The starting design was a nanobody modelled against the UPF0102 protein GL4_0459 from Alphaproteobacteria. It lay across a target helix, touching it and neighbouring residues with its framework and its three binding loops, CDR1, CDR2 and CDR3. All structures and effects described here were computed from a structural model and, though plausible, remain untested.

Target sequence: MTRARTRAYRDGVMAETLTAWLFRLKGYRIVAKRYRSPVGEIDLVATKGGRLAFVEVKHRKTHDEAAYAVTPRQKRRIVRAAQYWIASHPDFVGHAIAFDVVLCAPWTLPQHVENAFPI

Starting nanobody: QVQLQESGGGLVQPGGSLRLSCAASGFTSDDYVMSWVRQAPGEGREWVSSIPVFDDRKWYADSVKGRFTIARDNVKNTLYLLMDSLKSDDTAVYYCAKIVFFPNGRAETYWGQGTQVTVSS

Residues are numbered sequentially along each chain, not by an antibody convention. On the helix, binder Asp31 hydrogen-bonded to target Gln83, while binder Trp47, Phe54, Trp59, Ile99 and Phe101 covered the stretch from target Arg80 to Ser88. Beyond it, framework residues Val37 and Arg45 rested on target Pro90, and binder Ala107 met target Ile97.

The first variant combined K58T, I99L and V100I and was predicted to weaken binding. In CDR3, Leu99 kept the contact with target Ile86 but exchanged Ala87 for Ile97, while binder positions 58 and 100 had no lasting contact before or after. The nanobody shifted, bringing its Val33 onto the helix and drawing its Val37 and Arg45 off target Pro90. No single substitution could be blamed, and the starting design remained the parent, the best design so far.

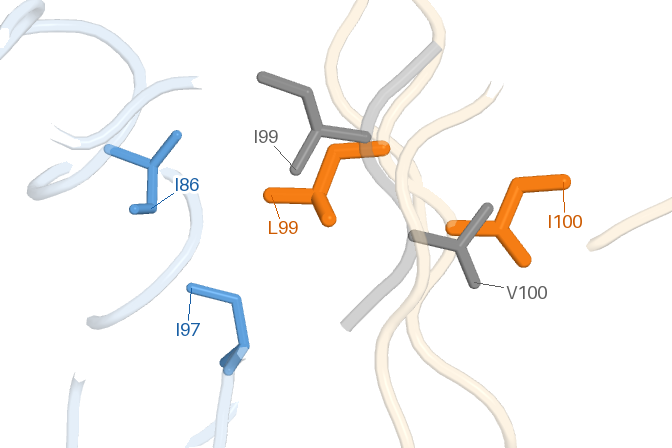
I99L and V100I are shown with target Ile86 and Ile97, the old binder overlaid on the new pose, with old side chains gray, new ones orange and target residues blue. Each close-up shows one of several predicted models, with close polar atoms joined by dashes; only those that persist from model to model count as bonds in the text.

D31N, in CDR1, left predicted binding essentially unchanged. Asparagine resembles aspartate in shape but is neutral, and it preserved the hydrogen bond to target Gln83, which apparently needed no charge. The parent was retained.

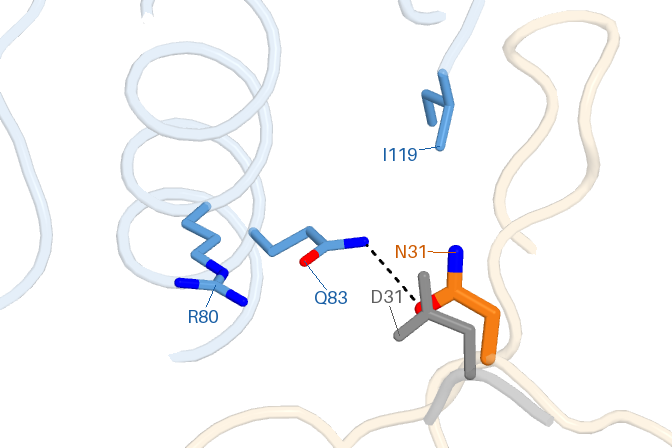
D31N is shown with target Arg80, Gln83 and Ile119.

Together, S50D and G105A were predicted to diminish binding severely. Binder Ser50 had grazed target Ala87, and binder Gly105 had lain just within reach of target Ile97 and Ile119. The variant could not be placed reliably and was discarded. A carboxylate beside a nonpolar surface may have been costly, as may the loss of glycine's backbone freedom.

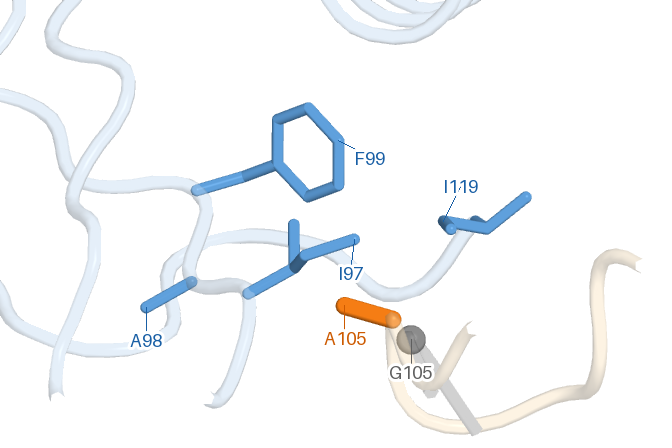
G105A is overlaid on the parent's pose beside target Ile97, Ala98, Phe99 and Ile119.

The pairing of F54N with I99F was predicted to weaken binding greatly. In the parent, Phe54 lay against target Arg80, and Ile99 against target Ile86 and Ala87. This variant also lacked a dependable pose, so it was unclear whether removing one aromatic ring or adding another did the harm. Neither was kept.

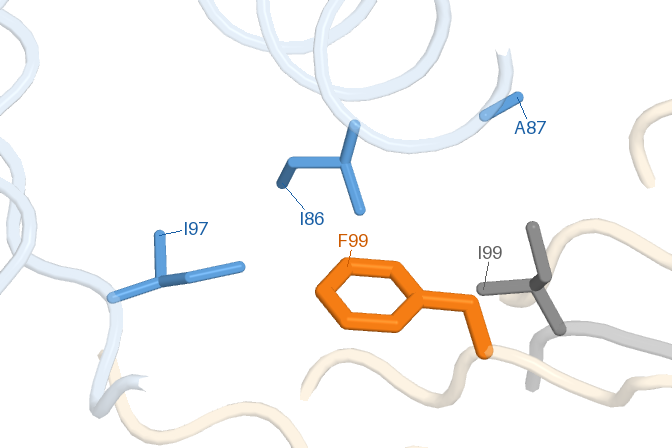
I99F is shown with target Ile86, Ala87 and Ile97.

F54I with F102L made little difference to predicted binding. Binder Ile54 retained target Arg80, reached Val39 and Tyr84, and formed a backbone hydrogen bond to target Gln83, suggesting that a branched hydrophobic residue could replace the ring. Binder position 102 still only brushed target Ile119. The pose shifted, trading framework contacts at target Pro90 for CDR1 contacts on the helix, and the parent stood.

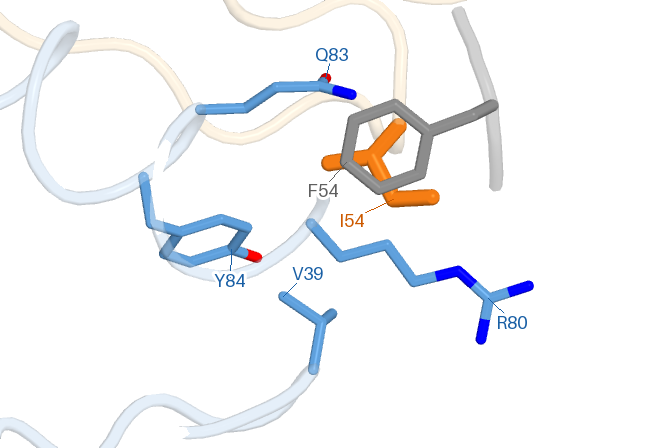
F54I is shown among target Val39, Arg80, Gln83 and Tyr84.

V53G, in CDR2, was predicted to strengthen binding. Neither residue touched the target consistently, so the effect was probably indirect, with glycine perhaps letting the loop settle differently. As the nanobody moved, its Asp30 formed a salt bridge with target Arg80 and its Val33 met target Gln83 and Ala87, while its Val37 and Arg45 left target Pro90. Similar shifts had brought no benefit earlier, so movement alone was an incomplete explanation. This variant became the parent.

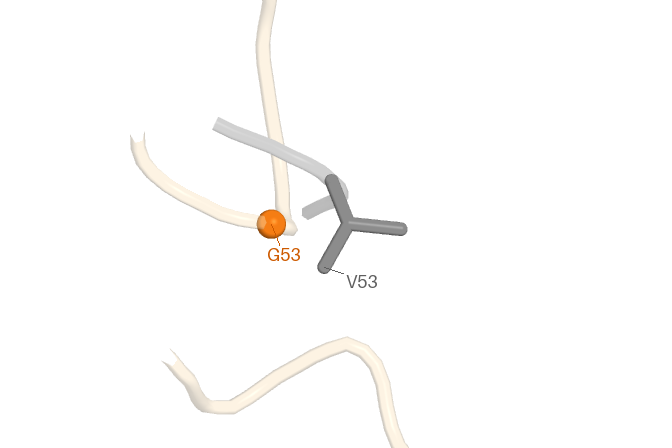
V53G is shown with no target residue near enough to draw.

On this new background, D31N had no appreciable effect on predicted binding. Asn31 only skimmed target Val79 and Gln83, and the salt bridge from binder Asp30 disappeared. The backbone of binder Tyr32 now hydrogen-bonded to target Gln83, possibly compensating. The substitution was not adopted.

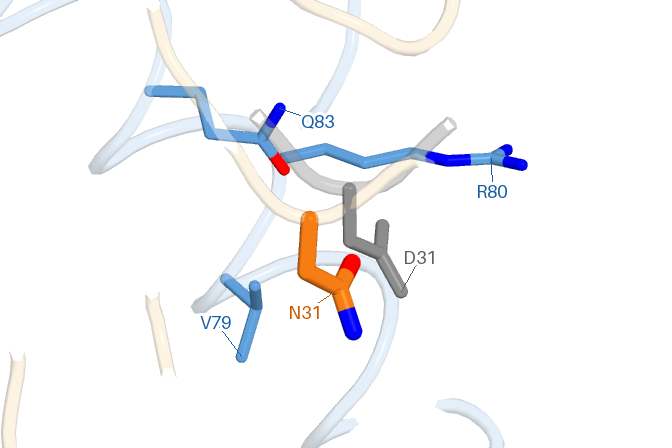
D31N is shown beside target Val79, Arg80 and Gln83.

A variant carrying D55F and P103A was predicted to diminish binding. Binder Asp55 had both leaned on target Tyr84 and hydrogen-bonded to it. Phe55 kept the packing and reached target Val39, but its side chain could not hydrogen-bond, and binder Arg57 took over that role. Binder Phe54 lost target Tyr84, the Asp30 salt bridge broke, and position 103 stayed peripheral. Disturbance around the tyrosine was a plausible cause, and the pair was dropped.

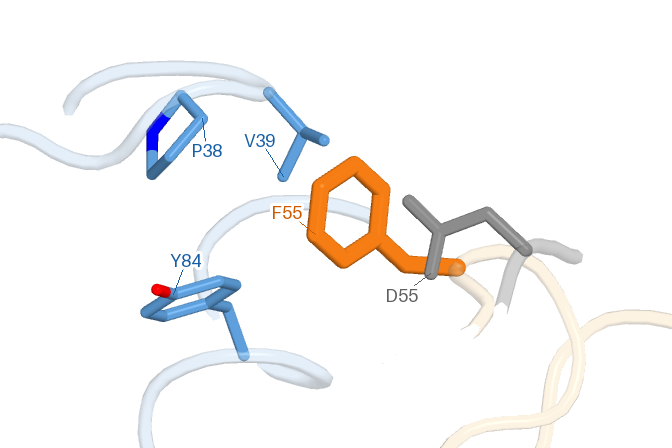
D55F is shown with target Pro38, Val39 and Tyr84.

Y32S, W59L and F101I together were predicted to weaken binding sharply. Binder Trp59 had spanned target Tyr84, Ala87 and Ser88, whereas leucine reached only Tyr84. Binder Phe101 had bridged the helix and adjacent strands, and isoleucine gave up target Ile86 and Ile97. Binder position 32 remained marginal. The smaller side chains probably covered too little surface, although binder Asp30 and Asp31 also lost their polar contacts. The parent was kept.

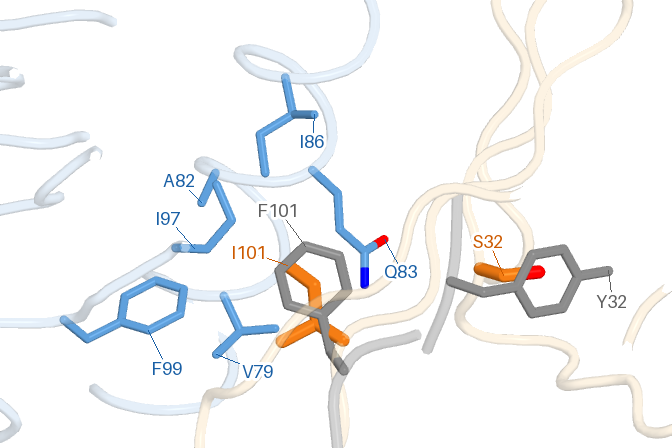
F101I and Y32S are shown with target Val79, Ala82, Gln83, Ile86, Ile97 and Phe99.

The combination of D31N, P52V and I99L was predicted to boost binding. Where binder Pro52 had scarcely reached target Tyr84, valine packed against both Gln83 and Tyr84. Binder Leu99 turned glancing contacts with target Ile86 and Ile97 into close ones, and Asn31 maintained the hydrogen bond to target Gln83. Better nonpolar fit may have outweighed losing the Asp30 salt bridge and the contact between binder Phe101 and target Ile86. All three substitutions passed into the new parent.

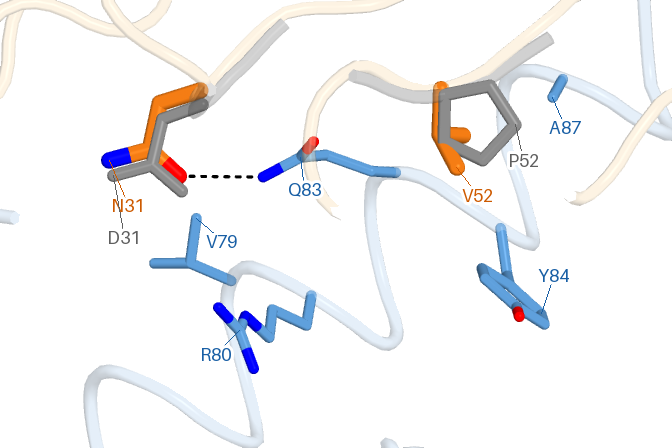
D31N and P52V are shown with target Val79, Arg80, Gln83, Tyr84 and Ala87.

Introducing D55E, W59F and T109I was predicted to diminish binding greatly. The contacts did not explain this. Binder Glu55 still hydrogen-bonded to target Tyr84, Phe59 touched the same residues as tryptophan, and Ile109 merely brushed target Val93 and Gly94. Similar side chains can keep their partners yet fit them less well, which may have happened here. The variant was set aside.

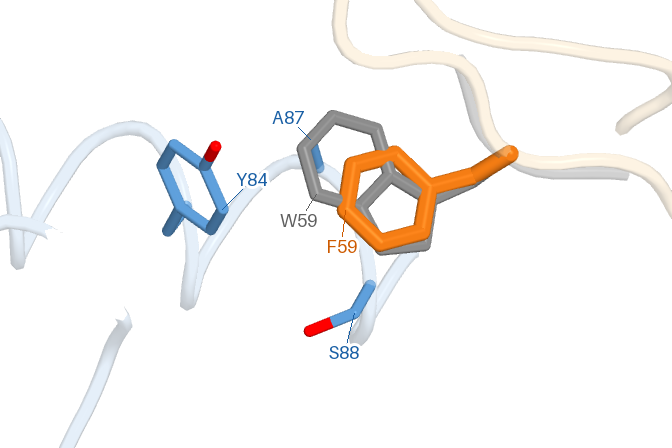
W59F is shown against target Tyr84, Ala87 and Ser88.

D56G and N104D were jointly predicted to strengthen binding. Binder position 56 made no persistent contact in either form, and Asp104 added only a faint touch of target Ile119 to that of Pro118. The contacts thus offered little explanation, though another glycine might have eased the CDR2 backbone. Both substitutions were carried forward.

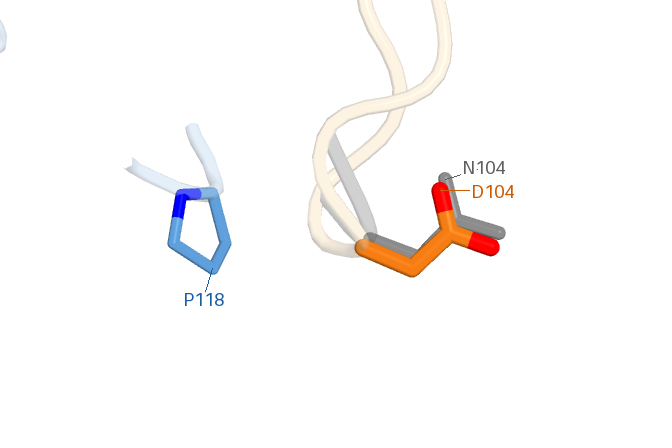
N104D is shown near target Pro118.

With T109L, predicted binding stayed about level. Threonine had grazed target Gly94, and leucine extended this only lightly to target Val93. Extra hydrophobic bulk at this edge seemed to offer little, and the parent kept threonine.

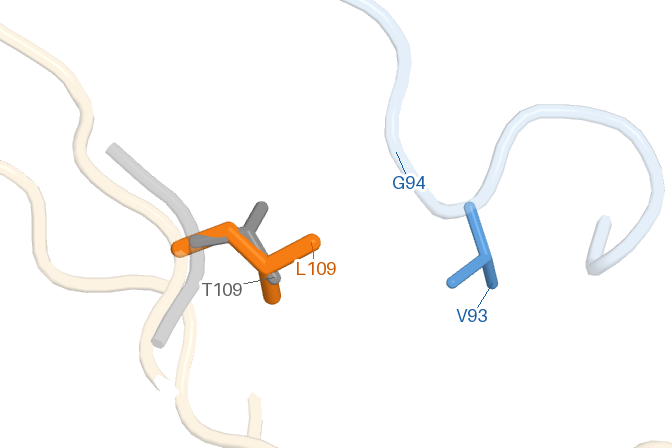
T109L is shown beside target Val93 and Gly94.

V52Y combined with D55G was predicted to weaken binding substantially. Binder Tyr52 added contact with target Val39 and a hydrogen bond to the backbone of target Arg80, but binder Phe54 lost both those partners, as if displaced. Gly55 gave up the hold on target Tyr84, although binder Arg57 bonded there instead, and binder Asn31 lost its bond to target Gln83. Crowding, the missing aspartate or both could have been responsible, and the pair was rejected.

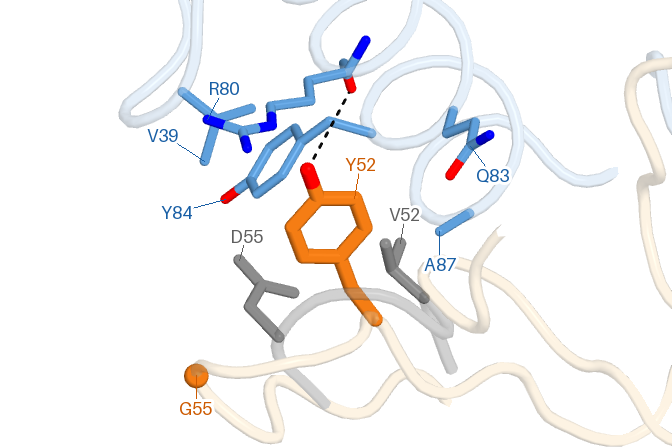
V52Y and D55G are shown with target Val39, Arg80, Gln83, Tyr84 and Ala87.

V100I alone was predicted to leave binding much as it was. Neither side chain engaged the target steadily, so the added carbon presumably had nothing to gain. The parent was unchanged.

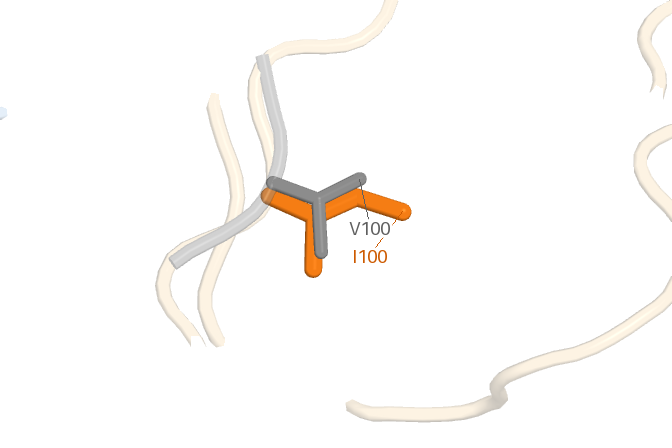
V100I is shown with no target residue within drawing range.

The reversions N31D and D104N together produced no clear change in predicted binding. Binder Asp31 kept the hydrogen bond to target Gln83 and added a salt bridge to Arg80, while binder Asn104 hovered near target Phe117 and Pro118. This suggested that the earlier gains owed more to P52V or I99L, and to D56G, although the reversions could have offset each other. They were not adopted.

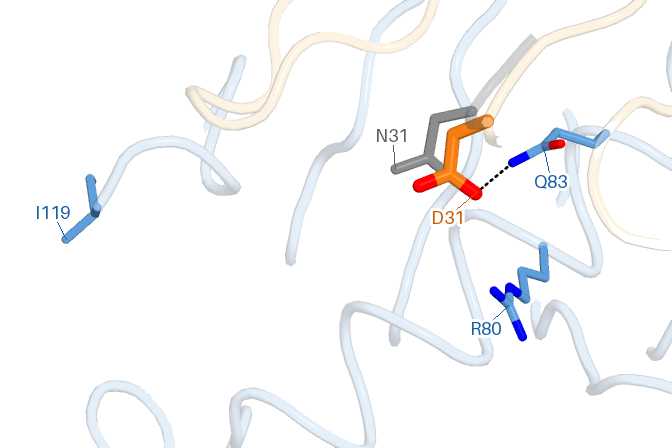
N31D is shown with target Arg80, Gln83 and Ile119.

The best design overall carried D31N, P52V, V53G, D56G, I99L and N104D. Its interface was modelled with confidence, and these substitutions were predicted to boost binding greatly over the start.

Final nanobody: QVQLQESGGGLVQPGGSLRLSCAASGFTSDNYVMSWVRQAPGEGREWVSSIVGFDGRKWYADSVKGRFTIARDNVKNTLYLLMDSLKSDDTAVYYCAKLVFFPDGRAETYWGQGTQVTVSS

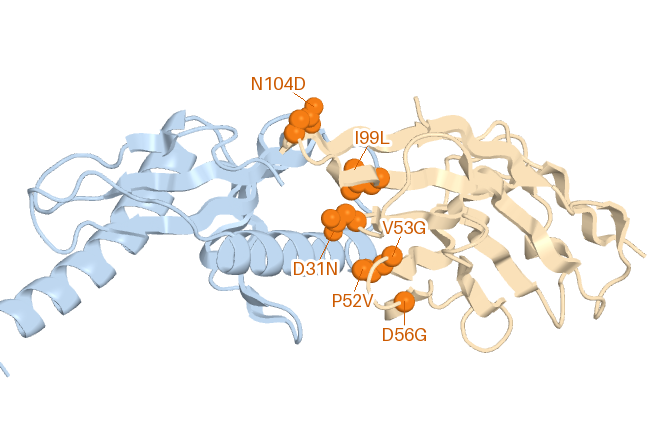
The final complex is shown with the target pale blue, the binder pale orange and side chains differing from the start as orange spheres.

The predictions favored a binder that covered the target helix from Val79 to Ser88 with closely fitting nonpolar side chains. Large aromatics suited binder positions 59 and 101, with tryptophan over target Tyr84, Ala87 and Ser88, and phenylalanine reaching from the helix to target Phe99. Valine fitted at binder position 52, leucine at 99, and phenylalanine or isoleucine at 54. The favored polar partners were binder Asp55 for target Tyr84 and either Asn31 or Asp31 for target Gln83. Glycine helped at binder position 53, and possibly 56, without steady contact. The predictions disfavored shrinking binder Trp59 or Phe101, replacing Asp55 or Gly105, placing aromatic rings at 52 or 99, making 54 polar, or charging 50, although each of these was tried only alongside other substitutions.